Side-chain changes in a minibinder for a Bacillaceae PqqD family protein

The target is a PqqD family protein from Bacillaceae.

Target sequence: MKQYIKISDYETVQLDDDWIIMNTDNFTVTKLNNLGGLCWTLLDQPQTLQSLCQSLKNVYDIQNESLPKDIEAFLSELIEYGLVQHAV

Starting minibinder: SEEEEDAIYDQIELEDLEEEVEEVEELEDGEELKKALRKYFNVALRVHRARMRLIKKGGDKKRIKRLRRLLKKIFKIIIILIRKQRALQ

Here is the predicted structure of the unmutated complex.
Amino acid sequence: MKQYIKISDYETVQLDDDWIIMNTDNFTVTKLNNLGGLCWTLLDQPQTLQSLCQSLKNVYDIQNESLPKDIEAFLSELIEYGLVQHAV
Amino acid sequence: SEEEEDAIYDQIELEDLEEEVEEVEELEDGEELKKALRKYFNVALRVHRARMRLIKKGGDKKRIKRLRRLLKKIFKIIIILIRKQRALQ
Repeated sequence: MKQYIKISDYETVQLDDDWIIMNTDNFTVTKLNNLGGLCWTLLDQPQTLQSLCQSLKNVYDIQNESLPKDIEAFLSELIEYGLVQHAV
Repeated sequence: SEEEEDAIYDQIELEDLEEEVEEVEELEDGEELKKALRKYFNVALRVHRARMRLIKKGGDKKRIKRLRRLLKKIFKIIIILIRKQRALQ
């Protein structure tokens, strides 16, 4: 299965419940909620979609059957923004 | 340095960020958008780092809260600039 990893350890700003990733390579910011922020933190190491979903369920009481689809869409957005890449 | 952080803080206090939002909304030139984005991005980064240093050393809570509010306003400007830059692609 495909693994995901953050491209770089970009500086992350936490303001209340917002997580703001500052990409110093292209001068963009990406705003995430706490759930996205946890995903971003976990991506310090290679992660599969399955392992990310399990980690989220371990921290949050998530009973949502659409969680894997939601996380996959989220990862695709982060890849598009140059924050996440597929791990080899 | 702490002196460079104070200068950034004082400069931001002298500006009317509400008028800057209006000026940013009117920018349409790609090079002007890139220049503005670099400016506000760098200011946001420095304000954030100054705020974190005050938090770590137990600095004045009023100043820390003010820097948080300033940082939120600067991020609004950056988000506007990013959206406008993407619209040109």

Every structure and every effect on binding described here is computed, based on a prediction model's assessment of the interface rather than on a measurement.

The first candidate makes two changes in the binder's third helix, R38K and H48A. In the starting design, our initial reference, Arg38 rests against the target's Phe27 and His48 against its Val13. Predicted binding is weaker, and the model cannot place the binder with confidence. Alanine probably leaves Val13 less covered, though the lysine could share the blame.

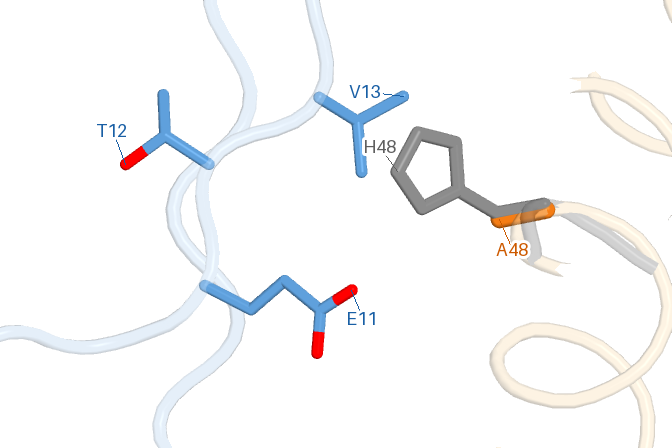
H48A laid onto the reference pose near target Glu11, Thr12 and Val13, with the old side chain gray, the new one orange and target residues blue. Here and below, any dashes link polar atoms that lie close in one sampled model; the discussion ignores those that don't recur across predictions.

Next, H48Y alone replaces the histidine on target Val13 with a larger aromatic ring. Predicted affinity decreases. There is no reliable pose from which to read new contacts, but the site may depend on histidine's compact size or its ring nitrogens.

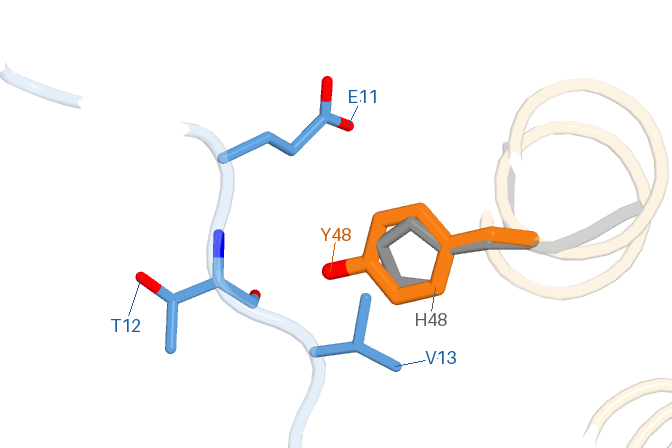
H48Y overlaid on the reference pose beside target Glu11, Thr12 and Val13.

R38M with H48F puts hydrophobic side chains where arginine meets target Phe27 and histidine meets target Val13. The pair is predicted to diminish binding, and the docking is uncertain. The two effects cannot be separated, although phenylalanine, like tyrosine, may be too bulky a substitute for histidine.

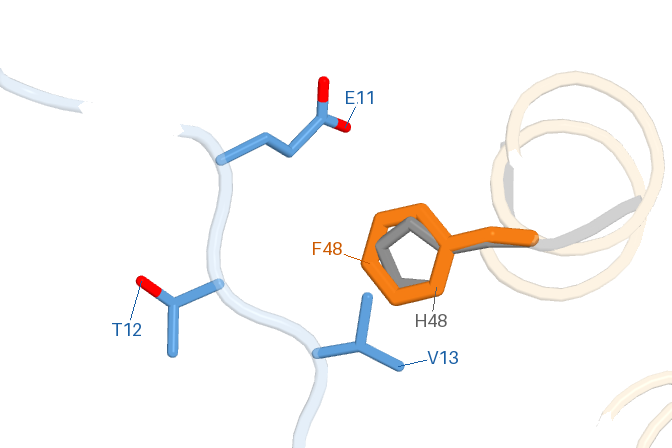
H48F superimposed on the reference pose, with target Glu11, Thr12 and Val13.

Another candidate combines N42L and H48I. The binder's Asn42 only grazes target Phe27, while His48 lies on target Val13. Predicted binding is again weaker, with no dependable placement. The leucine may contribute, but the candidates so far suggest that simple hydrophobicity cannot replace what His48 supplies.

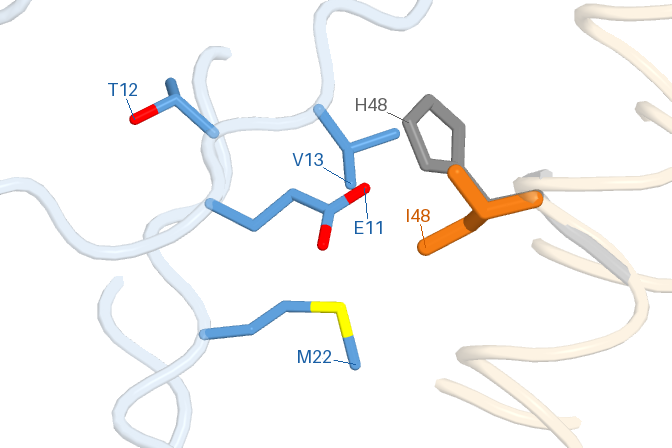
H48I laid onto the reference pose near target Glu11, Thr12, Val13 and Met22.

F41R and L45F alter neighboring turns of the third helix. Phe41 sits among the target's Met22, Asn23, Thr24, Phe27 and Val29, and Leu45 also touches that methionine. Predicted affinity falls, so the starting design remains the reference. The new pose is too uncertain to interpret. Placing a charged arginine in a largely nonpolar patch is a plausible cost, as is crowding from the new ring at position 45.

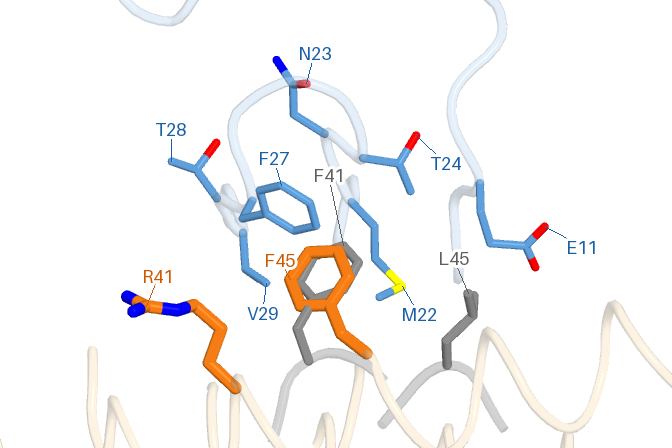
F41R and L45F with target residues including Glu11, Met22, Phe27 and Val29.

On the fourth helix, I79E replaces an isoleucine that hardly reaches target Val29. Predicted binding is much stronger, and this candidate becomes the reference. Glu79 forms a salt bridge with the target's Lys31. Elsewhere, binder Leu45 gains contact with target Glu11, while binder Phe75 loses target Val29. The likely explanation is that an underused hydrophobic side chain has given way to a charge that complements its neighbor across the interface.

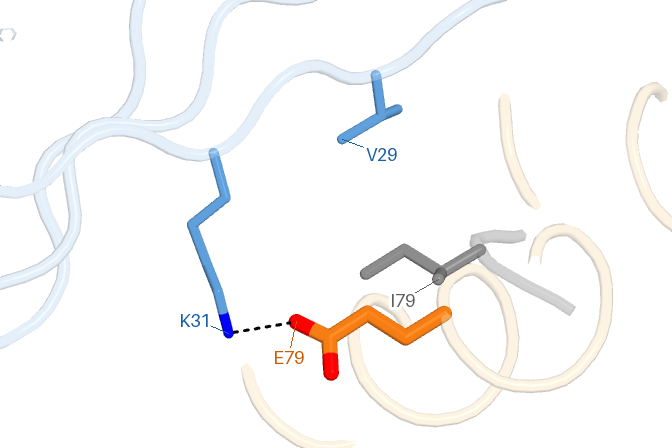
I79E beside target Val29 and Lys31.

With Glu79 carried forward, F41L shrinks the side chain that covers target Met22, Thr24, Phe27 and Val29. Predicted affinity decreases sharply, and the model finds no convincing arrangement for the complex. Leucine is still hydrophobic, so the size and flat face of the phenyl ring probably matter here.

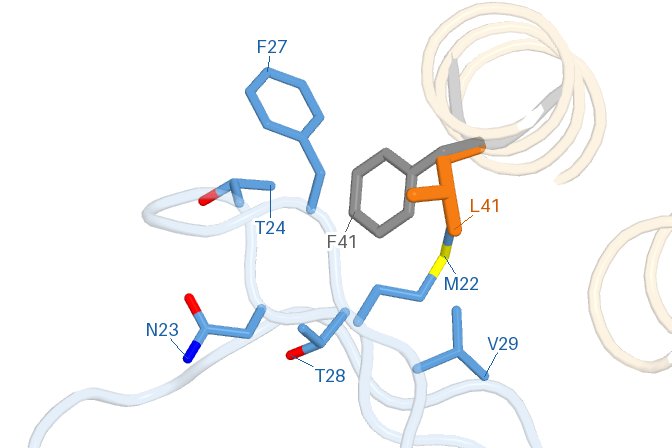
F41L overlaid on the reference pose near target Met22, Thr24, Phe27 and Val29.

F41Q with E79Y replaces both that same ring and the glutamate paired with target Lys31. Binding is predicted to be far weaker. No trustworthy pose emerges, but glutamine offers less nonpolar surface and tyrosine lacks the charge for a salt bridge. Either loss, or both, could account for the result.

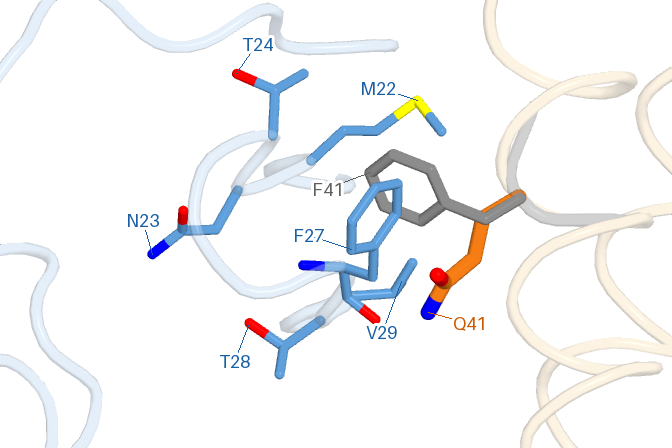
F41Q superimposed on the reference pose near target Met22, Thr24, Phe27 and Val29.

F41M and K72G come next. Phe41 occupies the patch around target Met22, and binder Lys72, in the starting model, lies along target Leu15 and pairs with target Asp16. The combination is predicted to diminish binding greatly and leaves the binder's position unresolved. Flexible methionine may be a poor stand-in for a rigid ring, while glycine removes a side chain and tends to destabilize helices.

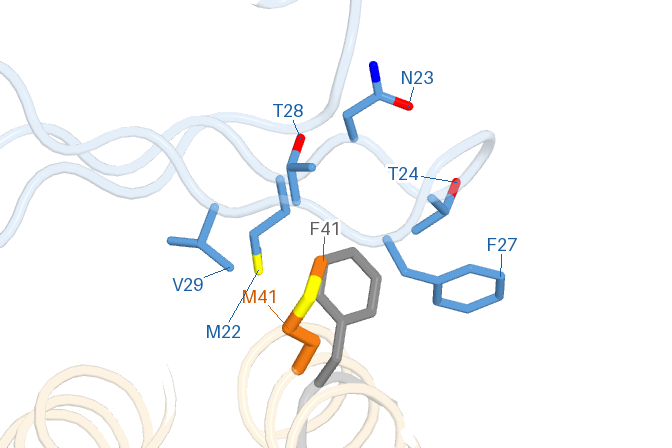
F41M among target residues including Met22, Thr24, Phe27 and Val29.

R38W and R68Y exchange two binder arginines for aromatics. Arg38 leans on target Phe27, and Arg68 makes a salt bridge with target Asp16. Predicted affinity increases, and both changes join Glu79 in the new reference. Trp38 contacts the target's Met22 as well as Phe27. Tyr68 lies against target Leu15 and Asp16 and hydrogen-bonds to the aspartate, and binder Phe41 picks up target Thr12. Both new rings plausibly add useful packing, but neither can be credited separately.

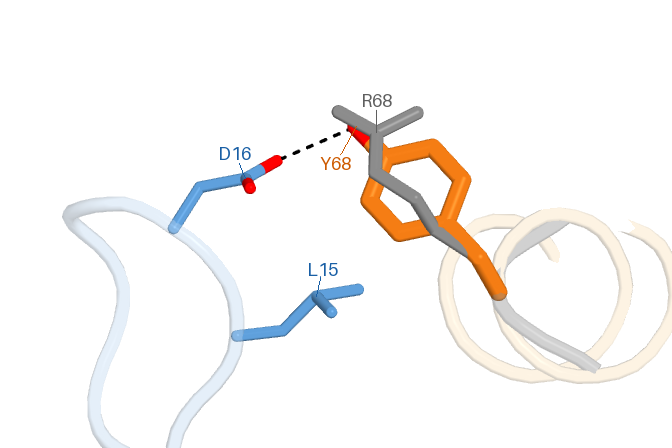
R68Y near target Leu15 and Asp16, with the earlier binder laid onto the new pose.

R51E reverses the charge of a third-helix residue that only brushes target Leu15. Predicted binding is essentially unchanged, and the change is not kept. Glu51 makes no consistent contact with the target, and binder Ile78 loses its contact with target Val29. Position 51 seems too peripheral for either charge to find a partner.

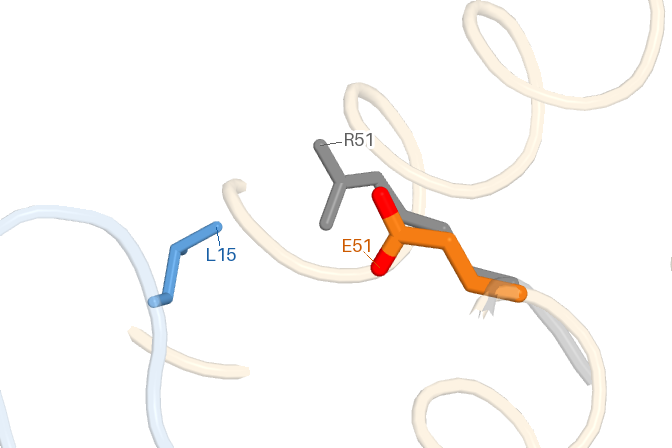
R51E shown with target Leu15.

F41L now appears together with L45K. In the current reference, Phe41 nestles among target Glu11, Thr12, Val13, Ile20, Ile21, Met22 and Val29, while Leu45 touches target Glu11 and Val13. Predicted binding is much weaker. The binder shifts, with Leu41 on target Met22 and Phe27, and Lys45 merely skimming target Glu11, Met22 and Thr24. Binder Phe75 gains target Met22, but the binder's Lys34, Leu37 and Trp38 lose target Phe27, Val29 and Met22, respectively. The two changes appear to disturb the central packing without earning a salt bridge in return.

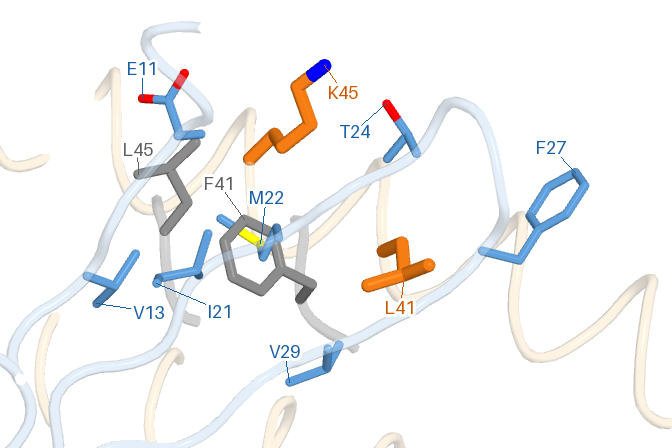
F41L and L45K with target residues including Glu11, Val13, Met22 and Phe27.

R51I puts a branched hydrophobic residue in place of the arginine at the fringe of target Leu15. This is predicted to diminish binding. Ile51 finds no lasting partner on the target, and binder Ile78 again parts from target Val29. The same things happen with R51E at no apparent cost, so the contacts do not explain the difference.

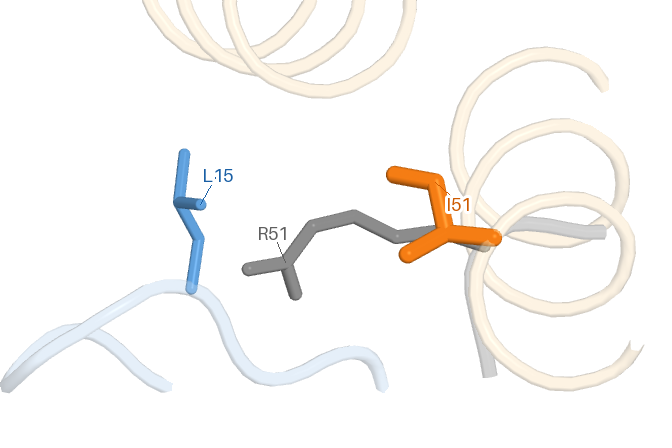
R51I shown with target Leu15.

E79K flips the charge of the binder glutamate, which packs and pairs with target Lys31 while also lying near the target's negatively charged Asp18. Predicted affinity drops steeply, and no pose is reliable. Lysine might in principle pair with Asp18, but losing the salt bridge and facing another positive charge at Lys31 probably outweighs any such benefit.

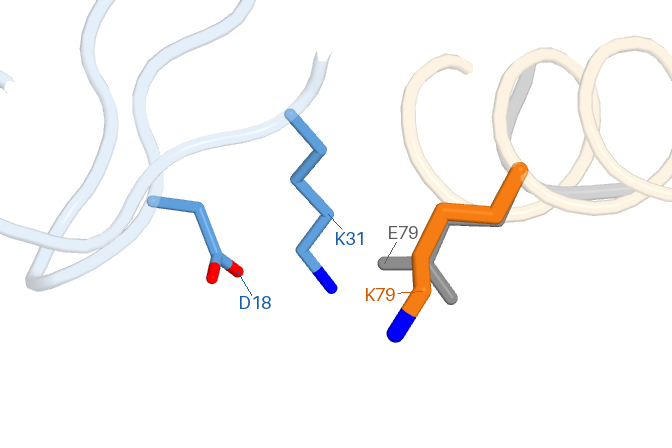
E79K laid onto the reference pose near target Asp18 and Lys31.

F41L is then made alone with Trp38 and Tyr68 present, removing the ring from the target patch around Val13, Ile20, Met22 and Val29. Predicted binding is far weaker here too. The pose moves, and Leu41 holds only target Met22. Binder Lys34, Leu37 and Trp38 lose the same contacts as when L45K accompanies it. New ones appear, from binder His48 to target Glu11, binder Phe75 to target Met22, and binder Tyr68 by a hydrogen bond to the backbone of target Asp16, but they evidently do not compensate. F41L is thus enough to cause a large loss, which suggests that the ring seats the third helix.

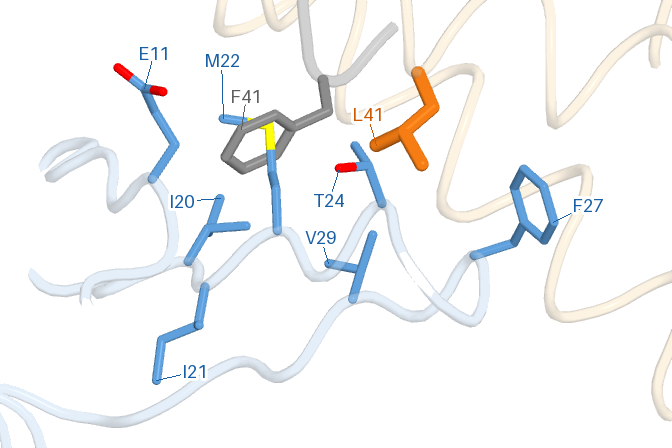
F41L with target residues including Ile20, Ile21, Met22 and Val29.

Y68L replaces the tyrosine that lies over target Leu15 and Asp16 and hydrogen-bonds to the latter. Predicted affinity decreases, so Tyr68 stays. Leu68 scarcely reaches target Leu15, and binder Ile78 slips off target Val29. Leucine is shorter and has no hydroxyl, so this site probably rewards reach combined with a polar group for the aspartate.

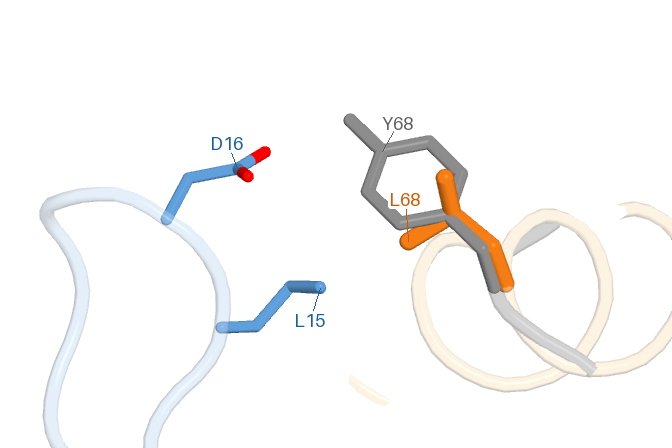
Y68L beside target Leu15 and Asp16.

The best design overall carries R38W, R68Y and I79E. Its interface is modelled with confidence, and its predicted binding is much stronger than that of the start.

Final minibinder: SEEEEDAIYDQIELEDLEEEVEEVEELEDGEELKKALWKYFNVALRVHRARMRLIKKGGDKKRIKRLYRLLKKIFKIIEILIRKQRALQ

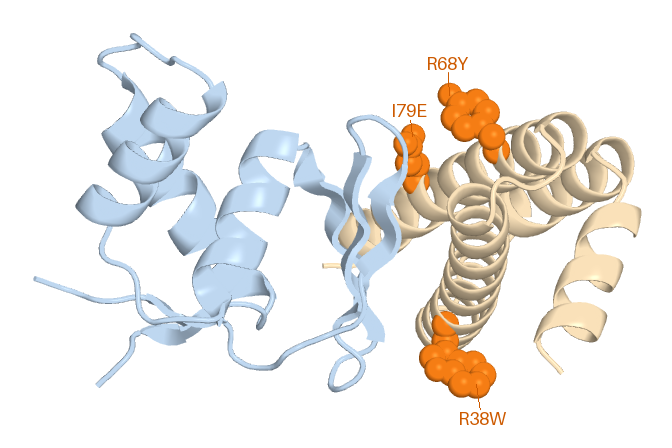
The final complex, with the target pale blue, the binder pale orange and the side chains from R38W, R68Y and I79E as orange spheres.

The predictions favor a binder whose third and fourth helices cover the nonpolar side chains on the target's strands, chiefly Val13, Leu15, Ile20, Met22, Phe27 and Val29. At the center they favor phenylalanine at binder position 41, supported by the binder's Leu37, Leu45, Leu71, Phe75, Ile78 and Ile82. Tryptophan at 38 fits over target Met22 and Phe27, although its individual contribution is untested. Histidine is preferred at 48, where in the final model it both touches target Val13 and hydrogen-bonds to the backbone of target Gln14.

Around that core, the predictions favor polar groups matched to the target's charges. The clearest case is glutamate at binder position 79, opposite target Lys31. Tyrosine at 68 suits the mixed surface of target Leu15 and Asp16, and binder Arg49 pairs with target Glu11. For predicted affinity, the things to avoid are trading the ring at 41 for a smaller or polar side chain, replacing His48, putting a positive charge at 79, shortening 68 to leucine, and placing isoleucine at the peripheral position 51.